# Changing a nanobody against a Par3/HAL N-terminal domain-containing protein

The target is a Par3/HAL N-terminal domain-containing protein from Oomycota.

Target sequence: MDKAKAGPREDNMKIMVHVLDKTIVVSCGTGSQRMQWLGHVGIARYDEEHLQGWLQLGKPAKITSSAGVPFQANDVICEVLQDKDHVYVEPTRQP

Starting nanobody, numbered sequentially along the chain: EVQLVESGGGVVQPGGSLRLSCAASGFIYDDDPMYWYRQAAGIERELIATILPDDITAYVDSVKGRFTISRDNSENTMYLQMNSLRAEDTGLYYCARDDEDTWGSDYWGQGTLVTVSS

Structure prediction before any mutation:
Amino acid sequence: MDKAKAGPREDNMKIMVHVLDKTIVVSCGTGSQRMQWLGHVGIARYDEEHLQGWLQLGKPAKITSSAGVPFQANDVICEVLQDKDHVYVEPTRQP
Amino acid sequence: EVQLVESGGGVVQPGGSLRLSCAASGFIYDDDPMYWYRQAAGIERELIATILPDDITAYVDSVKGRFTISRDNSENTMYLQMNSLRAEDTGLYYCARDDEDTWGSDYWGQGTLVTVSS
């Protein structure tokens, strides 16, 4: 069993992205992507089979922490989140 | 601020092909989602294709298998390859992307006209 890769600056960062009734685990590498990117990935993957969640849900309208604090669209993931943090995506459309 | 300019529209016969381009100026982030929309006369603008993070592509059923979205980040340009065109594909085609600073906002081009007629 190899625990390699949990360092102070992670390169296999994963975020728990909540979209409505689903939780999507998104691999972010070093987390250099923006929060907006994370919302789009979560919404796309809401459709597990075809990755077309945008047809039903549109785009991310807001992302909040588990405490309800909103993120800015251009926040950088590794600057505002840690590995295995939870975020909550509000889409522009509801099913 | 990003500006988007579509080109490549024109008149083609049914079964023909066109390649649309969406040239960007300003900043485009790699892996940012980009979109193609179309608008036929009397119909609301329809999202038809997107290129998502990690170059995952998605299409509405009416164009799937016929249209291919792609991008060349070194030229700051997105493309829509349209094959096997049908009369119902006639319309004004727009590229779009999100506003980096605000949720849910889009930047839009002016559109390029595609006419499919015999």

All structures and binding outcomes here are computed predictions, not measurements.

## Round 1: D98N+D101T

In the binder's CDR3, Asp98 contacts target Gln36, hydrogen-bonds to His40 and forms a salt bridge with Lys59. Asp101 hydrogen-bonds to target Asn74.

The pair is predicted to be affinity-neutral and is not kept. Asn98 bonds to target Gln36 instead, while Thr101 grazes Ala73 and Asn74. The contacts do not explain why the lost bonds cost so little.

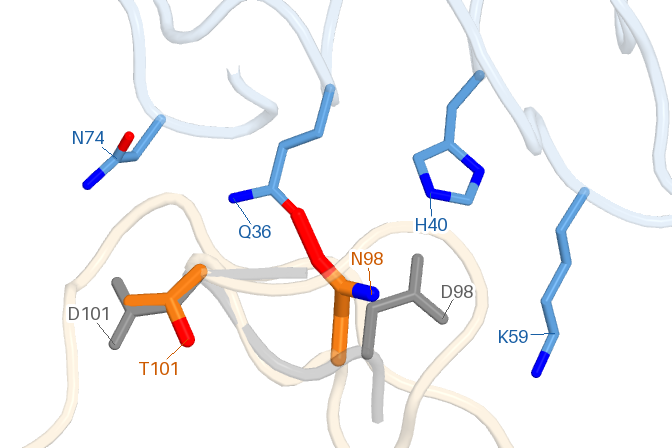
D98N+D101T, with old side chains gray, new ones orange, and target Gln36, His40, Lys59 and Asn74 blue. In every panel, a dashed line is a polar contact in that particular model; the discussion ignores those that don't recur across predictions.

## Round 2: A58W

Ala58 in CDR2 rests against target Gln52 and Trp54.

This variant is predicted to bind worse. It cannot be placed reliably, so crowding by the bulky indole is only a guess.

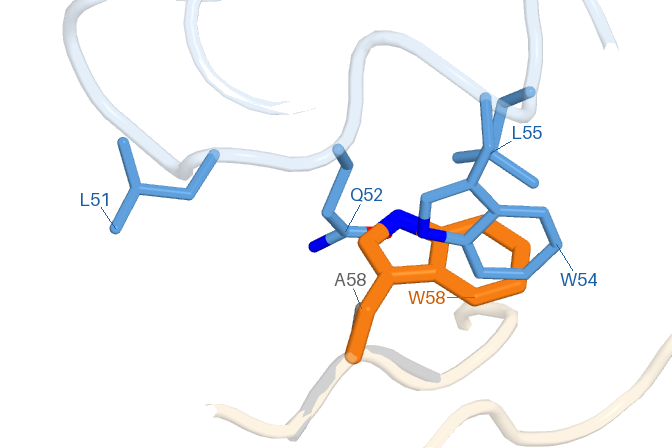
A58W laid onto the earlier pose, near target Gln52 and Trp54.

## Round 3: E100P

Glu100 in CDR3 forms a salt bridge with target Arg34.

After E100P, the binder shows a predicted gain in affinity and becomes the working design. Pro100 only brushes target Arg34, Gln36, Ala73 and Asn74. Proline restricts the backbone, so it may help by holding the loop in shape.

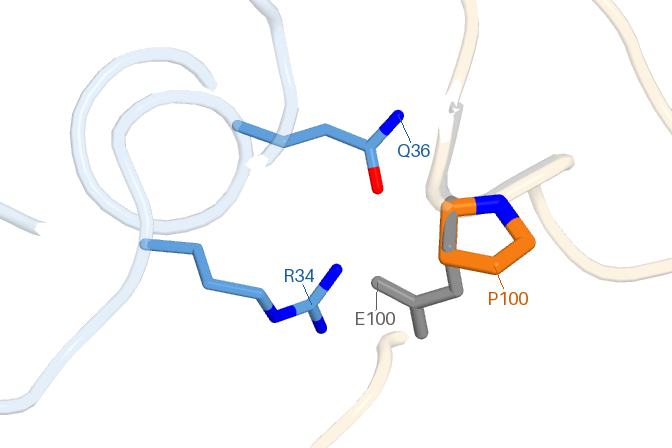
E100P beside target Arg34 and Gln36.

## Round 4: M34E+P100E

Met34 in CDR1 has no lasting target contact, and Pro100 skims the surface around target Arg34.

These changes seem to leave predicted affinity lower. Binder Glu34 makes no steady contact either, and Glu100 does not regain its salt bridge. Losing proline may be enough, though a charge at the usually buried position 34 could also hurt.

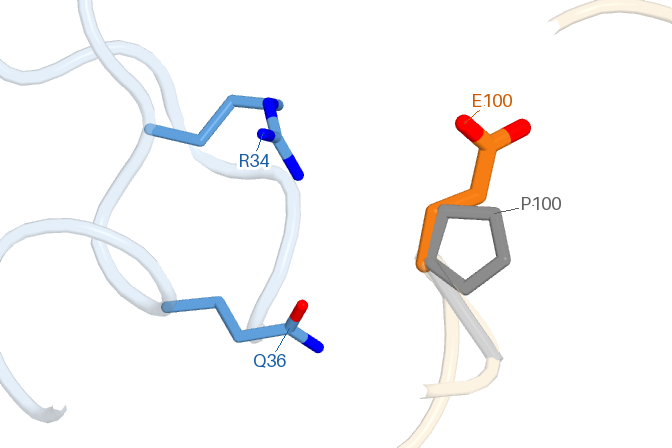
P100E beside target Arg34 and Gln36.

## Round 5: P53F+P100E

Pro53 in CDR2 lies against target Trp37, while Pro100 makes only light contacts.

Versus the working design, the variant is predicted to bind worse. Phe53 reaches target Val41 as well as Trp37, but any benefit is apparently outweighed, perhaps because both loops lose a stiffening proline.

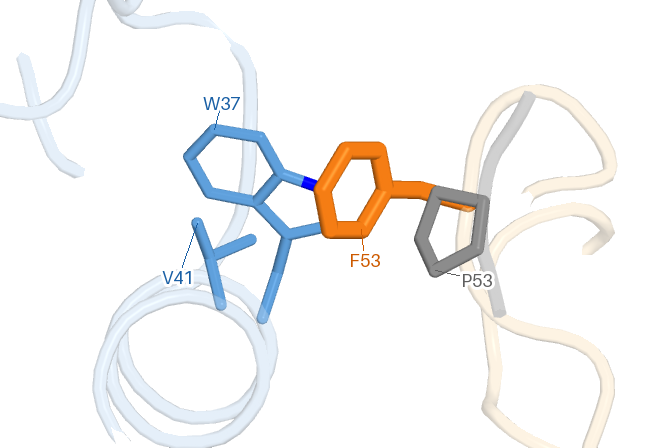
P53F beside target Trp37 and Val41.

## Round 6: Y59F+D98L

The backbone of Tyr59 in CDR2 hydrogen-bonds to target Gln52. Asp98 engages target Gln36, His40 and Lys59.

The modelled interaction loses a great deal of strength, and no dependable pose emerges. Phenylalanine can still make a backbone bond, whereas leucine cannot replace a carboxylate, so D98L is the likelier cause.

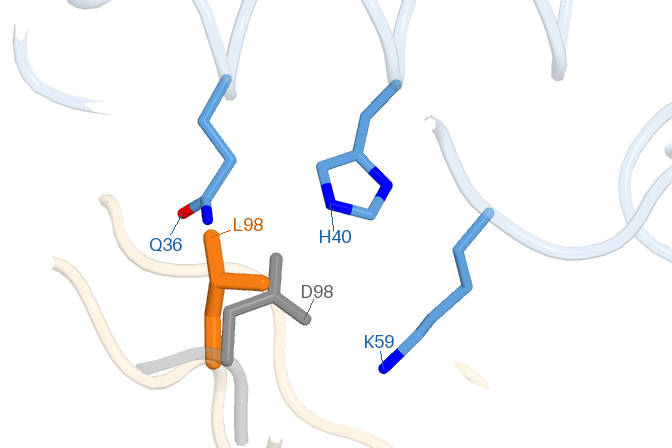
D98L laid onto the earlier pose, near target Gln36, His40 and Lys59.

## Round 7: D99N+W103L

In CDR3, Asp99 bonds through its backbone to target Gln36. Trp103 nestles among target Met35, Gln36, Pro60 to Ile63, Gln72 and Ala73, and hydrogen-bonds to the Phe71 backbone.

This pair is predicted to reduce affinity sharply. The binder's placement becomes uncertain. Leucine probably underfills the tryptophan's site and cannot make its hydrogen bond, though D99N may contribute.

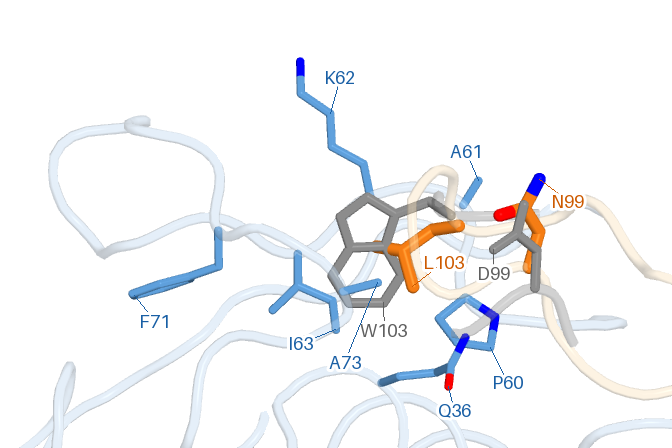
D99N+W103L near target Gln36, Pro60, Ile63 and Phe71.

## Round 8: A58Y

In the working design, Ala58 touches target Trp54.

The tyrosine variant is expected to bind worse. Yet Tyr58 meets target Ala44, Leu51 and Trp54, and binder Asp61 gains a hydrogen bond to target Gln52. Together with A58W, this suggests that large rings fit poorly here even when they add contacts.

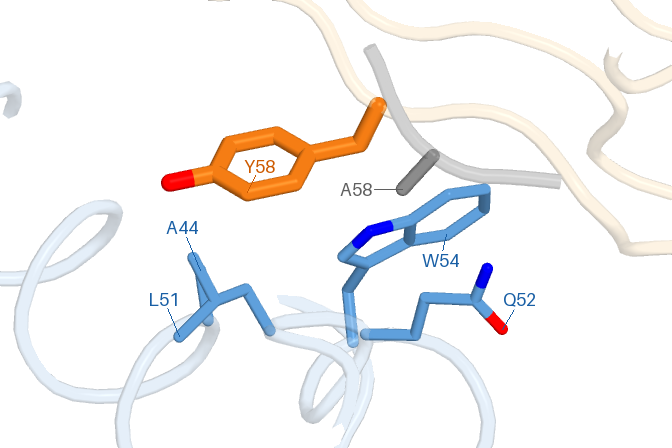
A58Y among target Ala44, Leu51, Gln52 and Trp54.

## Round 9: P33A+A58G

Pro33 in CDR1 leans on target His40, and Ala58 on target Trp54.

After these changes, the binder gains predicted affinity, and both join the working design. Ala33 keeps the His40 contact, while Gly58 just grazes target Gln52 and Trp54. Less bulk may let the surfaces settle together, but neither change is tested alone.

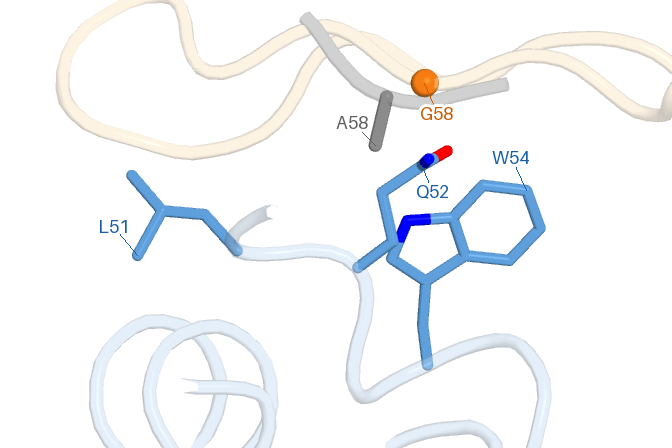
A58G near target Leu51, Gln52 and Trp54.

## Round 10: T102V+G104P

These CDR3 positions flank Trp103. Thr102 lightly touches target Gln36 and Ala73, and Gly104 skims target Lys59 and Pro60.

The pair appears to leave computed affinity far lower. Val102 has no steady contact, Pro104 meets target Thr92, and binder Tyr29 loses target Arg34. Proline may deny the loop a shape that glycine allows.

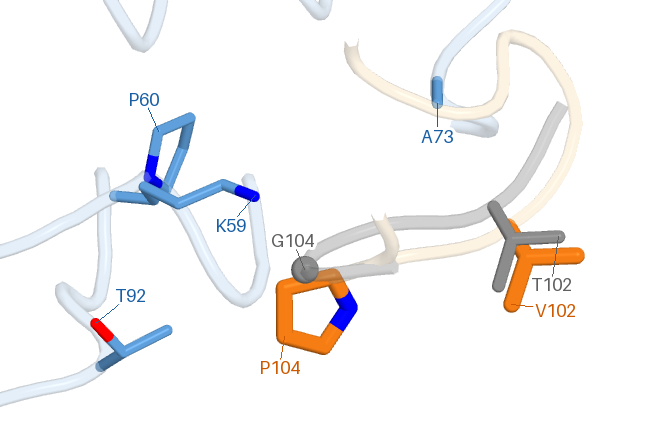
T102V+G104P near target Lys59, Pro60, Ala73 and Thr92.

## Round 11: Y29E+I56F

Tyr29 in CDR1 lies against target Arg34. Ile56 in CDR2 brushes target Ala44 and Leu51.

Against the working design, predicted binding is worse. Phe56 sits against Leu51, but Glu29 scarcely reaches Arg34 despite its opposite charge. An aromatic face may suit that arginine better from this position.

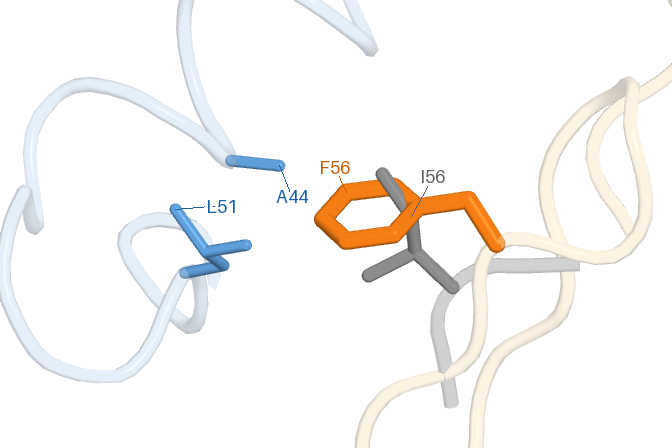
I56F beside target Ala44 and Leu51.

## Round 12: G104P+S105Y

Gly104 and Ser105 in CDR3 both graze target Lys59, and the glycine also skims Pro60.

The modelled interaction weakens greatly. Pro104 makes a backbone bond to target Lys59 and meets Ala61 and Thr92, while Tyr105 stays marginal. Other contacts appear, but binder Tyr59 and Asp99 lose their backbone bonds. Both Pro104 variants fare badly, suggesting that proline distorts the loop.

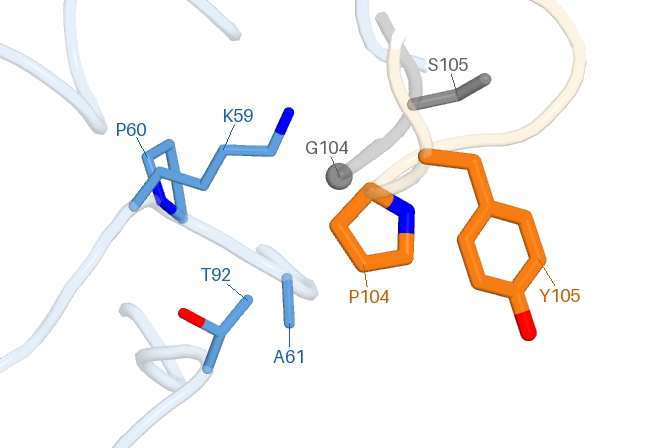
G104P+S105Y near target Lys59, Pro60, Ala61 and Thr92.

## Round 13: T50F+D98N

Thr50 in CDR2 contacts target Trp54, and Asp98 holds target Gln36, His40 and Lys59.

The combination is strongly affinity-reducing in the prediction. Phe50 still meets Trp54 and binder Leu52 gains target Trp37, but Asn98 retains only Gln36. Since round 1 tolerates Asn98, the bulk of Phe50 may be responsible, alone or with the lost charge.

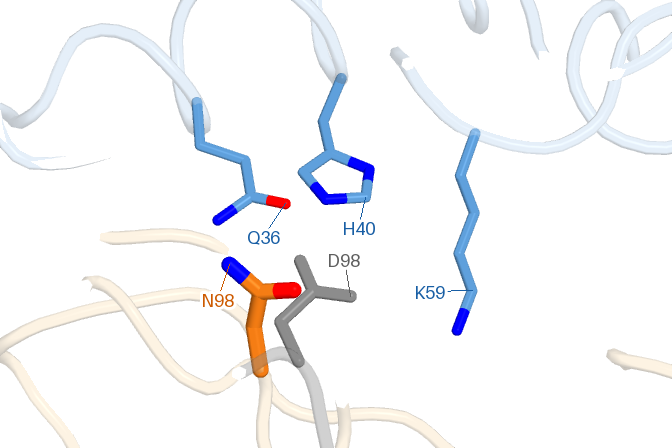
D98N beside target Gln36, His40 and Lys59.

## Round 14: D101Y+T102V

Asp101 hydrogen-bonds to target Asn74, and Thr102 brushes target Gln36 and Ala73.

This variant is predicted to bind better, and both changes are carried forward. Tyr101 lies against Asn74, while Val102 grazes Ala73. Ring packing may serve better than a polar bond that competes with water, although the credit cannot be divided. The result also points to Pro104 as the problem in round 10.

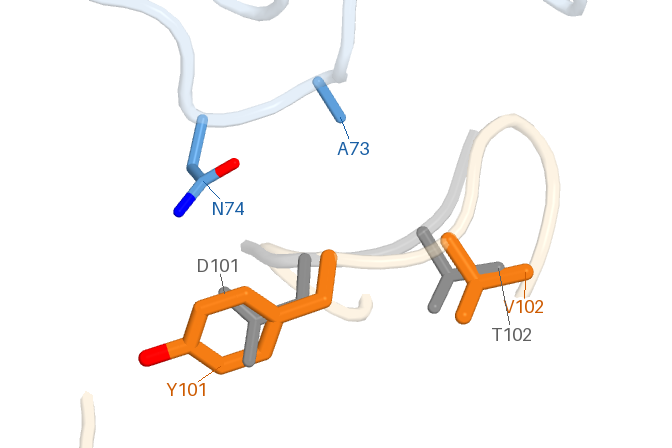
D101Y+T102V beside target Ala73 and Asn74.

## Round 15: L52T+D55G

In CDR2, Leu52 lightly touches target His40, Ala44 and Trp54. Asp55 has no lasting contact.

After these changes, the binder shows a predicted loss in affinity. Neither new residue holds the target. Binder Pro53 loses target His40, although Asp98 packs against it and binder Asp31 gains target Arg34. Leucine's loss or glycine's flexibility may loosen CDR2.

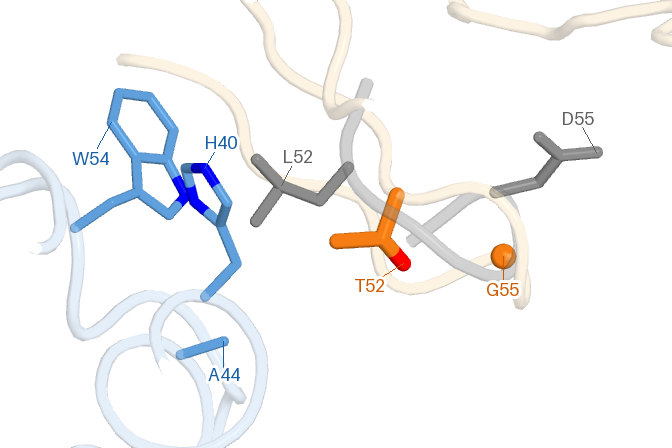
L52T+D55G near target His40, Ala44 and Trp54.

## Round 16: D98F

Asp98 still touches target Gln36 and bonds to His40 and Lys59.

D98F leaves predicted affinity far lower. The ring contacts those same residues and Pro60, and hydrogen bonds form elsewhere, but the aspartate's bonds vanish, as does binder Asp99's backbone bond. As with leucine, hydrophobic bulk seems ill suited to this polar site.

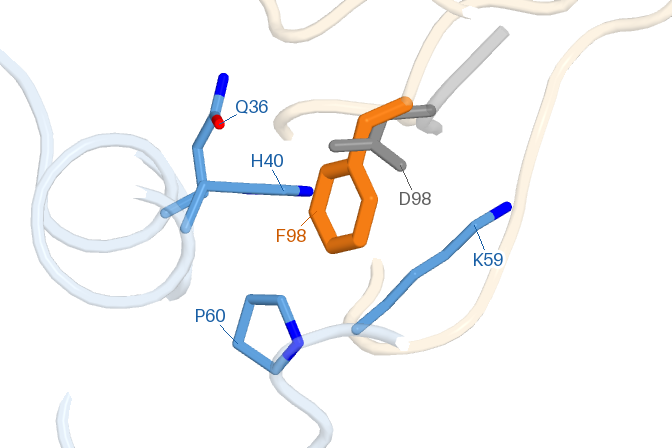
D98F among target Gln36, His40, Lys59 and Pro60.

## Round 17: P100D+W103F

Pro100 touches the target lightly, while Trp103 fills its broad site and bonds to the backbone of target Phe71.

The modelled interaction loses strength against the working design. Phe103 keeps the tryptophan's packing partners but lacks its hydrogen bond, Asp100 stays peripheral, and backbone bonds shift in CDR2 and CDR3. The missing indole bond, the missing proline or both may be the cause.

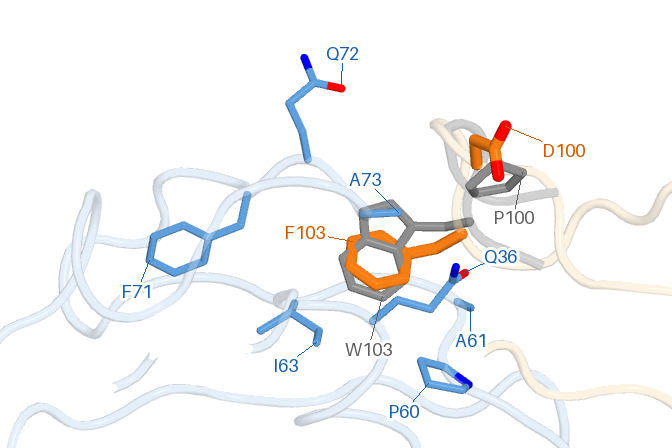
P100D+W103F near target Gln36, Pro60, Phe71 and Ala73.

## The resulting design

The best design carries P33A+A58G+E100P+D101Y+T102V. It is predicted to bind far better than the start, with a confidently modelled interface.

Final sequence: EVQLVESGGGVVQPGGSLRLSCAASGFIYDDDAMYWYRQAAGIERELIATILPDDITGYVDSVKGRFTISRDNSENTMYLQMNSLRAEDTGLYYCARDDPYVWGSDYWGQGTLVTVSS

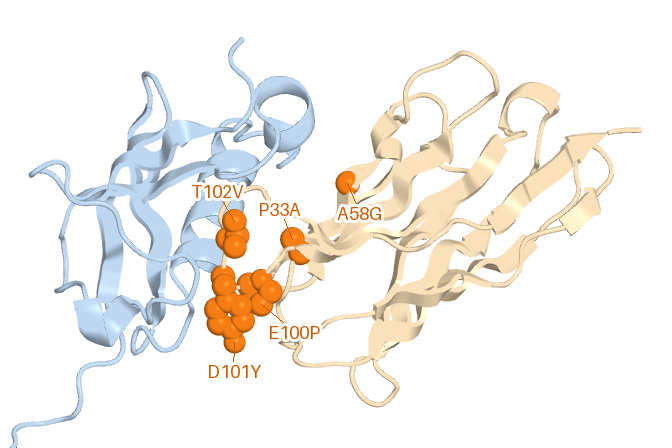
The final complex, with the target pale blue, the binder pale orange and changed side chains as orange spheres.

## What this target wants

The predictions favor a CDR3 anchored by Trp103, whose ring combines broad packing with a hydrogen bond to target Phe71. A small acid suits position 98, facing target His40 and Lys59, and binder Asp106 also pairs with that lysine. Around this core, binder Tyr29, Asp31 and Asp32 meet target Arg34, binder Pro53 covers target Trp37 and His40, and binder Leu47 and Thr50 rest against target Trp54.

The predictions also favor proline at 100, glycine at 104, small residues together at 33 and 58, and Tyr101 paired with Val102. They disfavor large rings at 58, hydrophobic side chains at 98 and, in the combinations tried, proline at 104 or smaller replacements for Trp103.